The surface of the target that this binder covers is a mixed one: the exposed side of a helix, a nearby turn rich in charge and polarity, and the edge of a strand, with greasy side chains scattered among polar ones. The target is a putative transcriptional regulator of the BolA superfamily from a gammaproteobacterium, and the chain shown may be only one domain of it. The binder is a nanobody, a single antibody domain that reaches its target mostly through three loops, CDR1 to CDR3. All structures and outcomes here were computed with a structure prediction model; nothing was measured.

Target sequence: MIEDIKNRLSEHFPDSDITVQGEGSHYDLQVISSAFDGVRPVKRQQMVYAAINDWIRDGALHAVNIKAISPSE

Starting nanobody: QVQLQESGGGLVQAGGSLRLSCAASGTTLSNKDVGWYRQAPGKERELVAGIWSDDSLYYADSVKSRFTISRDNAKNTVYLQMNSLKPEDTAVYYCAAIVFGDVAKFYWGQGTQVTVSS

The predicted pose of the binder on its target:
């Protein structure tokens, strides 16, 4: 599941640094991307969640925690 | 501080009904993905019903047509109406929601026990 999450996030954020940690159905996601430059933290988190929320909504994942970071920070 | 609190669990005979409530403080549930999960002893937690930010609904096949999820924004509460209960519905029921802030985090309630006797 970790590799599936990494691949999905890479498709949505092609020039990003992506860390996925966790096991079972609970994962911590960190995405570092220039797509977040000038974007408020809540919106960044929503962008990351939108990439994988189909898996939350069908029960394949139970929980994610998200850090979304601009490289210029 | 974000907190979710479930209530409405208890002991009920098969065929009976219960309504679970998930009340939130420190956040609103009105535009969030909210799910009801259950965990029976020795089993993994499973999503049984969800009400998403666009108000679309999800039900697991095992509970479809028997359970109804709804949201009351005025009370900041999500409900799970459980009808035609079966012994296999026995579990601890949890609500959960993702909340966006400094980081995005899933919050879980403490759980409420539902026991269905035959």
């Amino acid at each position: 599941m970790i590799e599936d999450i990494k691949n999905r996030l890479s498709e949505h954020f092609p020039d990003s640094d992506i860390t996925v940690q966790g096991e079972g159905s609970h994962y911590d996601l960190q995405v570092i991307s220039s797509a977040f430059d000038g974007v408020r933290p809540v919106k960044r988190q929503q962008m990351v969640y939108a990439a994988i929320n189909d898996w939350i909504r069908d029960g394949a994942l139970h929980a994610v925690n998200i850090k979304a970071i601009s490289p210029s920070e | 501080q974000v907190q979710l609190q479930e209530s409405g669990g208890g002991l009920v005979q098969a065929g009976g009904s219960l309504r679970l409530s998930c009340a939130a403080s420190g956040t609103t549930l009105s535009n969030k993905d909210v799910g009801w999960y259950r965990q029976a002893p020795g089993k993994e937690r499973e999503l049984v019903a969800g009400i998403w930010s666009d108000d679309s609904l999800y039900y697991a096949d095992s509970v479809k047509s028997r359970f109804t999820i709804s949201r009351d924004n005025a009370k900041n509460t999500v409900y799970l109406q459980m009808n035609s209960l079966k012994p296999e519905d026995t579990a601890v029921y949890y609500c959960a929601a993702i909340v966006f802030g400094d980081v995005a985090k899933f919050y879980w309630g403490q759980g409420t026990q539902v026991t269905v006797s035959s």

Residues are numbered sequentially along each chain, so the nanobody numbers do not follow an antibody scheme. In the starting model, CDR3 did most of the work. Its Phe100 lay against the target's Val42, Gln45, Gln46 and Tyr49 on the helix, while Ala104 and Phe106 ran along the strand near Asn65 and Ile66. In CDR1, Asp33 formed a hydrogen bond to target Tyr49 and a salt bridge with target Arg57, which Trp52 of CDR2 also covered. Framework residues Tyr37, Arg45, Leu47 and Trp108 touched Gly59 and His62. This was the first current lead.

The first design carried I98V/F100Y, both in CDR3. Ile98 had packed against target Tyr49, and Phe100 had covered the helix from Val42 to Tyr49. By the model, the new design was much less likely to bind, and the lead stayed as it was. No trustworthy placement emerged, so the new contacts cannot be read. Tyrosine adds a polar hydroxyl to a ring that had rested partly on nonpolar Val42, which may have been costly, but the two changes were not separated.

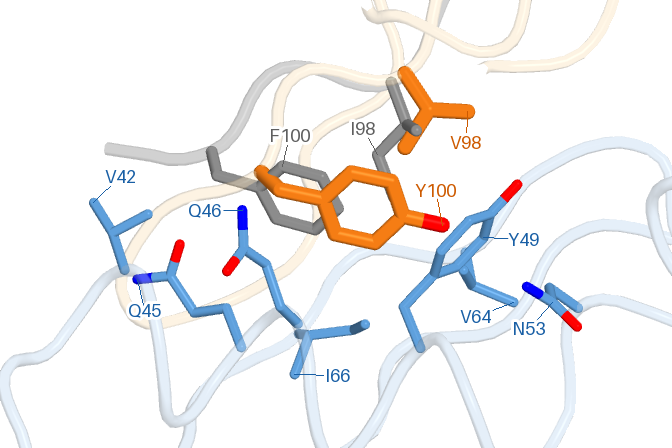
I98V/F100Y laid onto the earlier pose, with the old side chains gray, the new ones orange and target residues including Val42, Gln45, Gln46 and Tyr49 blue. These views use one predicted model apiece and draw its polar contacts as dashes; a bond that most other predictions lack is treated as absent in the text.

Next came I98P/G101S. Ile98 had its packing on target Tyr49, and Gly101 offered a backbone hydrogen bond to target Gln45. This design underperformed the lead by a wide margin in silico and was dropped. Again the model gave no reliable interface. Proline stiffens the backbone, which may not suit this loop, though the serine could share the blame.

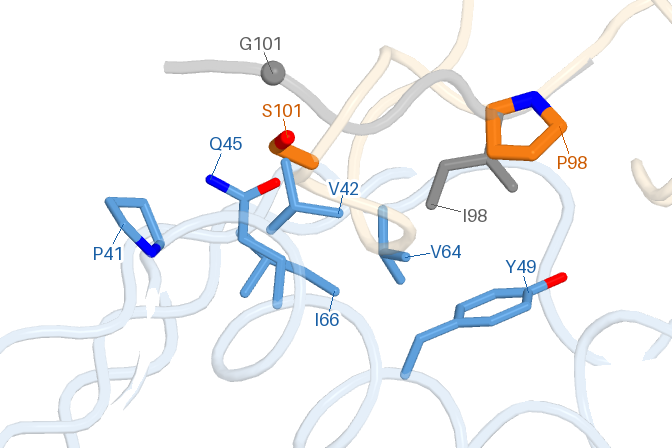
I98P/G101S laid onto the earlier pose, with target residues including Pro41, Val42, Gln45 and Tyr49.

The third design, still built on the starting sequence, combined F100I/A104L/F106I. Phe100 covered the helix; Ala104 touched target Gln45 and Ile66 and shared a backbone-to-backbone hydrogen bond with Ile66; Phe106 packed on Ile56, Ala63 and Val64, with a backbone hydrogen bond to Asn65. The model rated this design more likely to bind, and it became the current lead. Ile100 kept Gln45, Gln46 and Tyr49 but gave up Val42. Leu104 now packed on Tyr49 and Ile66, with its backbone hydrogen-bonded to Gln45, while Ile106 kept only Ile56. Leucine's larger nonpolar side chain may have helped at position 104, but no single change can take the credit.

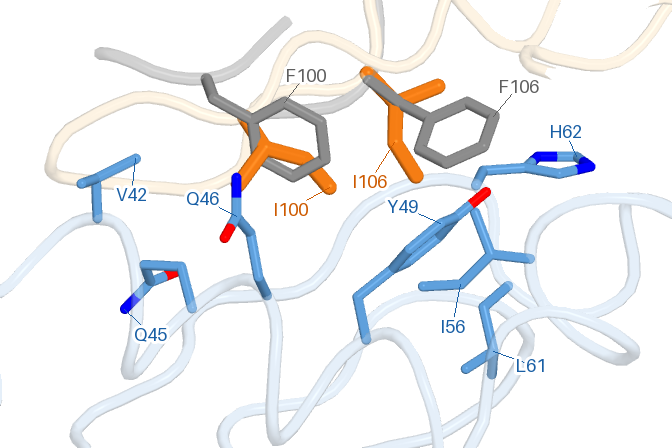
F100I/F106I, with the old binder laid onto the new pose and target residues including Gln45, Tyr49, Ile56 and His62.

D33Q/W52D then altered the two residues that met target Arg57. Asp33 held its salt bridge with Arg57 and a hydrogen bond to Tyr49; Trp52 lay against Arg57. The result was much less likely to bind than the lead, by the model, and was not kept. Its interface was not resolved with confidence. Glutamine is neutral, so it cannot replace Asp33's salt bridge, a plausible part of the loss.

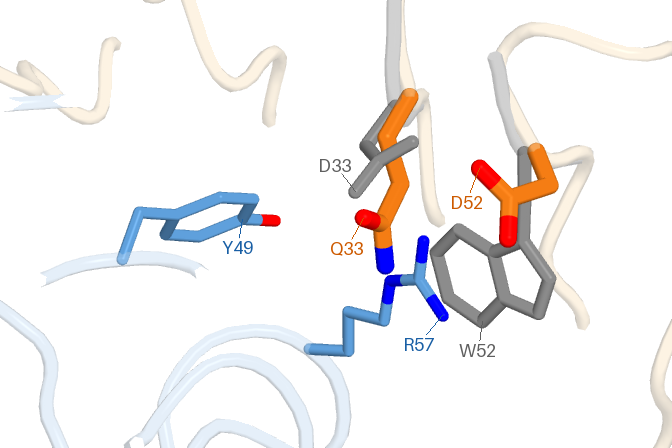
D33Q/W52D laid onto the earlier pose, with target residues Tyr49 and Arg57.

D33Y/I98F/L104N came next. Besides the Asp33 contacts, it replaced Ile98, which now packed on target Tyr49 and Ile56, and Leu104, which packed on Tyr49 and Ile66. In silico it fell far behind, and the lead was unchanged. The model could not place the new side chains dependably. Asparagine is polar where leucine had made nonpolar contacts, one likely cost among three changes.

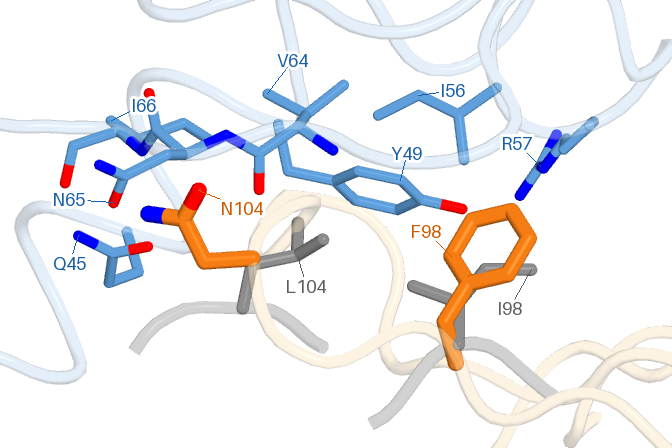
I98F/L104N laid onto the earlier pose, with target residues including Gln45, Tyr49, Ile56 and Ile66.

G101T/V103T changed two CDR3 residues that made only light contact: Gly101 near target Pro41, Val42 and Gln45, and Val103 near Gln45. The model saw essentially no difference from the lead, so the design was not carried forward. Both threonines stayed at the margins, much like their predecessors. Such slight contacts probably left little to gain or lose.

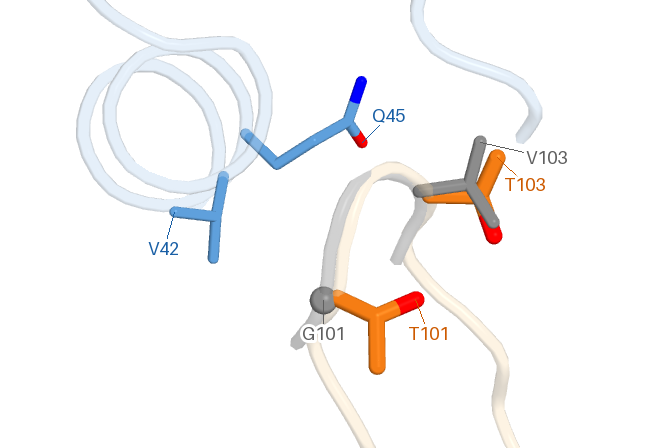
G101T/V103T beside target residues Val42 and Gln45.

With G101D/D102G/I106V, the changes fell on Gly101, on Asp102, which packed on target Pro41, and on Ile106, which packed on Ile56. The design underperformed heavily in silico and was set aside. Gly102 and Val106 made only weak contact where the old residues had packed. Valine is smaller than isoleucine, and glycine has no side chain to offer, so lost contact is a reasonable suspect.

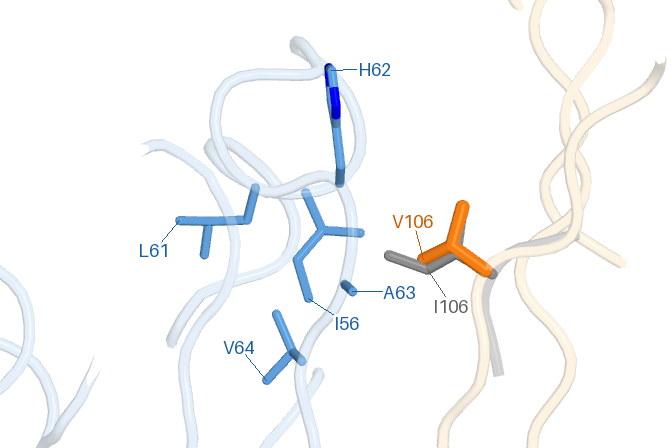
I106V beside target residues including Ile56, His62, Ala63 and Val64.

I98V returned, now paired with K105R. Ile98 touched target Tyr49 and Ile56; Lys105 had no steady target contact. This time the model judged the design more likely to bind, and it took over as the current lead. Val98 kept Tyr49 but not Ile56, while Arg105 gained a hydrogen bond to target Asn65. That new polar contact may have helped, though the pair was never split.

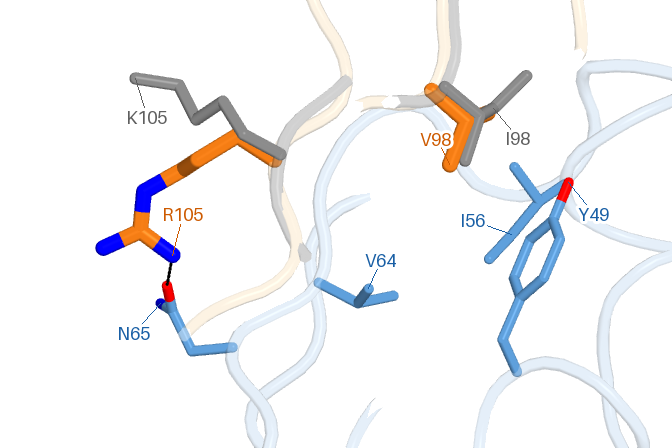
I98V/K105R beside target residues Tyr49, Ile56, Val64 and Asn65.

I100S/V103I followed. Ile100 packed on target Gln45, Gln46 and Tyr49, and Val103 only grazed Gln45. The outcome was a large predicted loss, and the lead held. No dependable pose was found. Serine is small and polar, so it probably could not replace isoleucine's nonpolar contact with Tyr49.

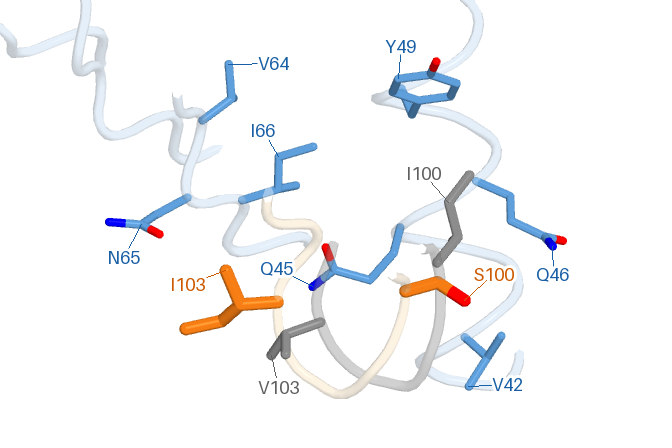
I100S/V103I laid among target residues including Gln45, Gln46, Tyr49 and Ile66.

D33N/I100W touched both sides of target Tyr49's surroundings: Asp33 bonded to Tyr49 and paired with Arg57, and Ile100 packed on Gln45, Gln46 and Tyr49. It, too, was much less likely to bind, by the model, and was discarded. The interface could not be read. Asparagine resembles aspartate in size but lacks its charge, which would remove the salt bridge; the tryptophan's share is unknown.

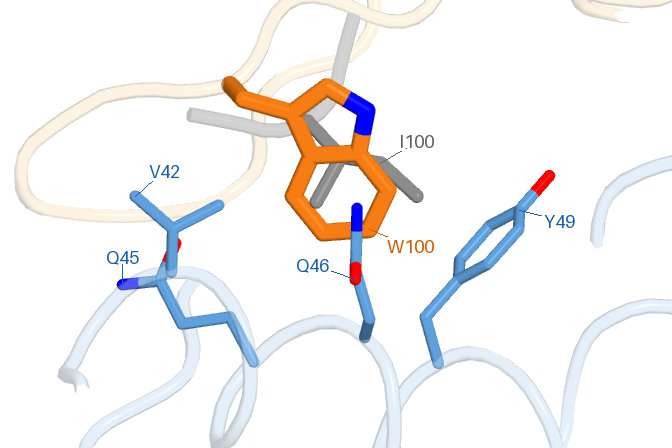
I100W beside target residues Val42, Gln45, Gln46 and Tyr49.

I100F/G101K/I106M put phenylalanine back at position 100 while altering Gly101, which made slight contact, and Ile106, which packed on target Ile56 and His62. In silico the design trailed the lead badly, and nothing was carried forward. The model offered no firm placement, so the cause stays open. Phe100 had been accommodated in the starting design, but with different neighbors.

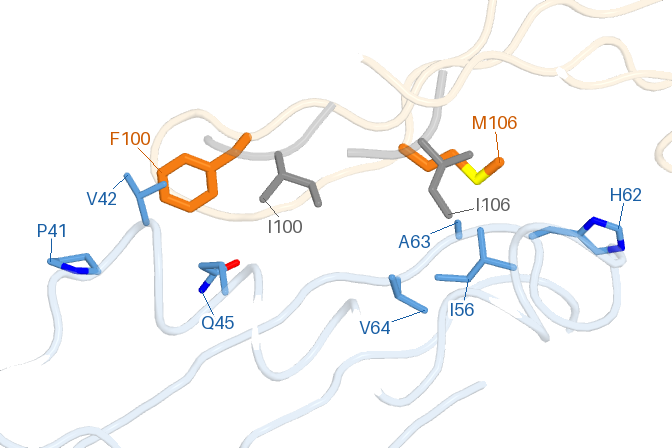
I100F/I106M beside target residues including Val42, Gln45, Ile56 and His62.

I100L/D102E/V103F replaced Ile100 on the helix, Asp102 against target Pro41, and the lightly placed Val103. The model again predicted a far weaker binder, and the lead stood. Leu100 kept Gln46 and Tyr49 but lost its packing on Gln45; Glu102 swapped its Pro41 contact for a backbone hydrogen bond to Gln45; Phe103 still only brushed Gln45. These modest shifts do not explain so large a drop.

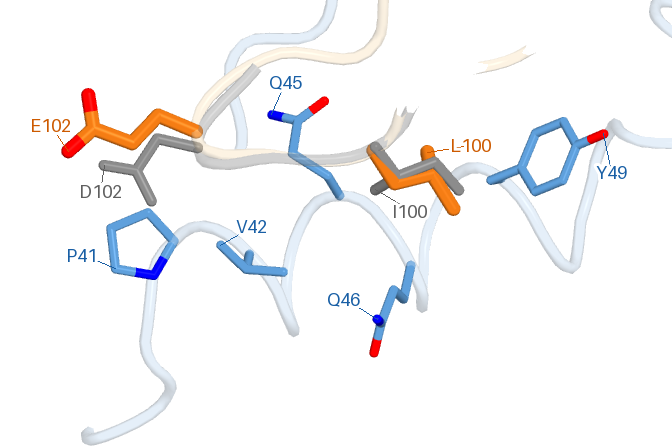
I100L/D102E beside target residues Pro41, Val42, Gln45, Gln46 and Tyr49.

V103T/I106L changed Val103, at the edge of target Gln45, and Ile106, packed on Ile56 and His62. The design was much less likely to bind, by the model, and was rejected. Yet the listed contacts were the same at both positions, so they offer no explanation. V103T had been neutral alongside G101T in an earlier lead, which casts some suspicion on I106L without proving it.

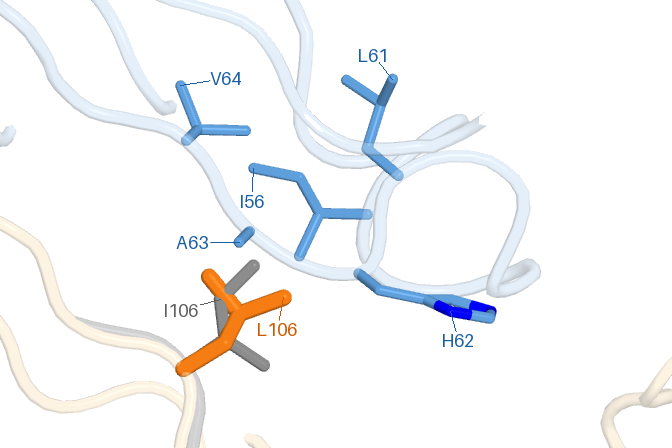
I106L beside target residues including Ile56, His62, Ala63 and Val64.

Y58K/V103Q joined a CDR2 change to one in CDR3. Tyr58 had no steady target contact, and Val103 made only a faint one with Gln45. This design outperformed the lead in silico and became the new current lead. Lys58 formed a salt bridge with target Asp58, and the Gln103 side chain made a hydrogen bond to the backbone of Ile66. Opposite charges meeting at Asp58 are a likely help, but the two changes cannot be ranked.

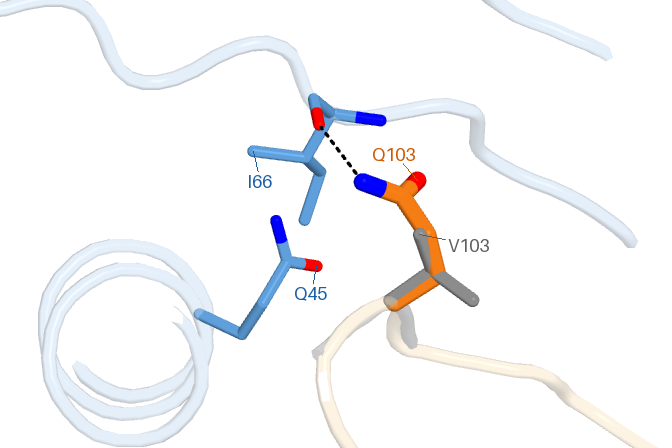
V103Q beside target residues Gln45 and Ile66.

G101L/I106T altered Gly101, lightly touching target Val42 and Gln45, and Ile106, packed on Ile56 and His62. The predicted loss was large, and the lead did not move. Leu101 still made only slight contact, and Thr106 lost firm packing. Threonine is more polar than isoleucine, which may suit this nonpolar contact poorly.

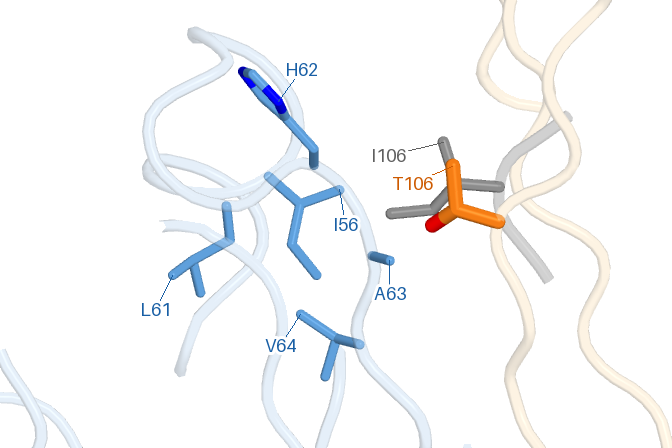
I106T beside target residues including Ile56, His62, Ala63 and Val64.

W52E/D102M changed Trp52, which covered target Arg57, and Asp102, which packed on Pro41. By the model it was much less likely to bind, and it was not adopted. Glu52 kept contact with Arg57 and even added a salt bridge, while Met102 still packed on Pro41. The contacts therefore do not account for the loss.

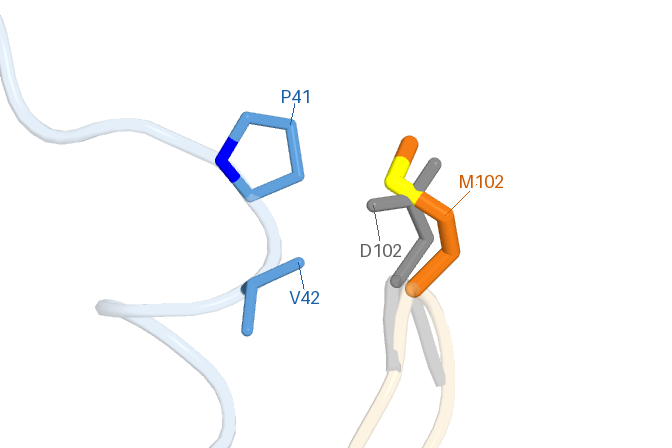
D102M beside target residues Pro41 and Val42.

The overall best was thus the Y58K/V103Q design, which also carried I98V, F100I, A104L, K105R and F106I. The model rated it far more likely to bind than the starting nanobody.

Final nanobody: QVQLQESGGGLVQAGGSLRLSCAASGTTLSNKDVGWYRQAPGKERELVAGIWSDDSLKYADSVKSRFTISRDNAKNTVYLQMNSLKPEDTAVYYCAAVVIGDQLRIYWGQGTQVTVSS

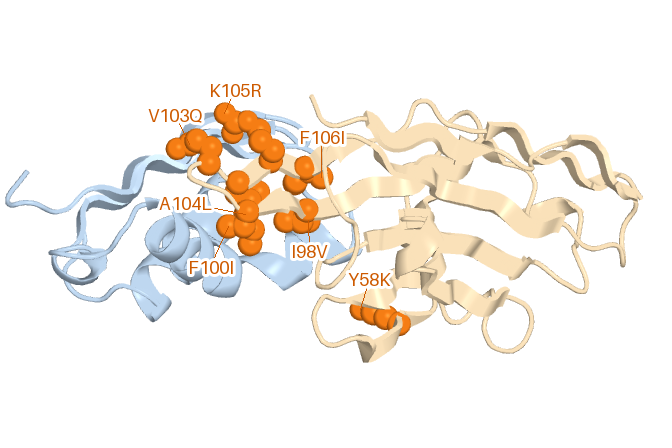
The whole final complex, with the target pale blue, the binder pale orange and the side chains that differ from the start shown as orange spheres.

What does this target want from a binder? The predictions favor an acidic Asp33 facing target Tyr49 and Arg57; three neutral replacements all did far worse, though always with other changes. They also favor Trp52 over Arg57. Aspartate and glutamate both fared badly there, also in combinations, and glutamate's salt bridge did not rescue its design.

Along CDR3, the best model used compact nonpolar side chains: Val98 and Ile100 near Tyr49, Leu104 between Tyr49 and Ile66, and Ile106 on Ile56 and His62. Position 100 looks demanding, since serine, leucine and aromatic replacements for isoleucine all appeared in much weaker designs. At 106, valine, leucine, methionine and threonine did too. None was tested alone, so these are cautions rather than rules.

Polar groups seem most useful at the rim: Lys58 opposite Asp58, and Gln103 reaching the backbone of Ile66. Arg105 came in with a gain, but its bond to Asn65 was absent from the final interface, so its value is less certain. Keeping Gly101 and Asp102 is the cautious choice. Only threonine at 101 was neutral, and every design that changed 102 lost heavily. Above all, the predictions warn against judging a change by contacts alone: several designs kept most of theirs and still fell far behind.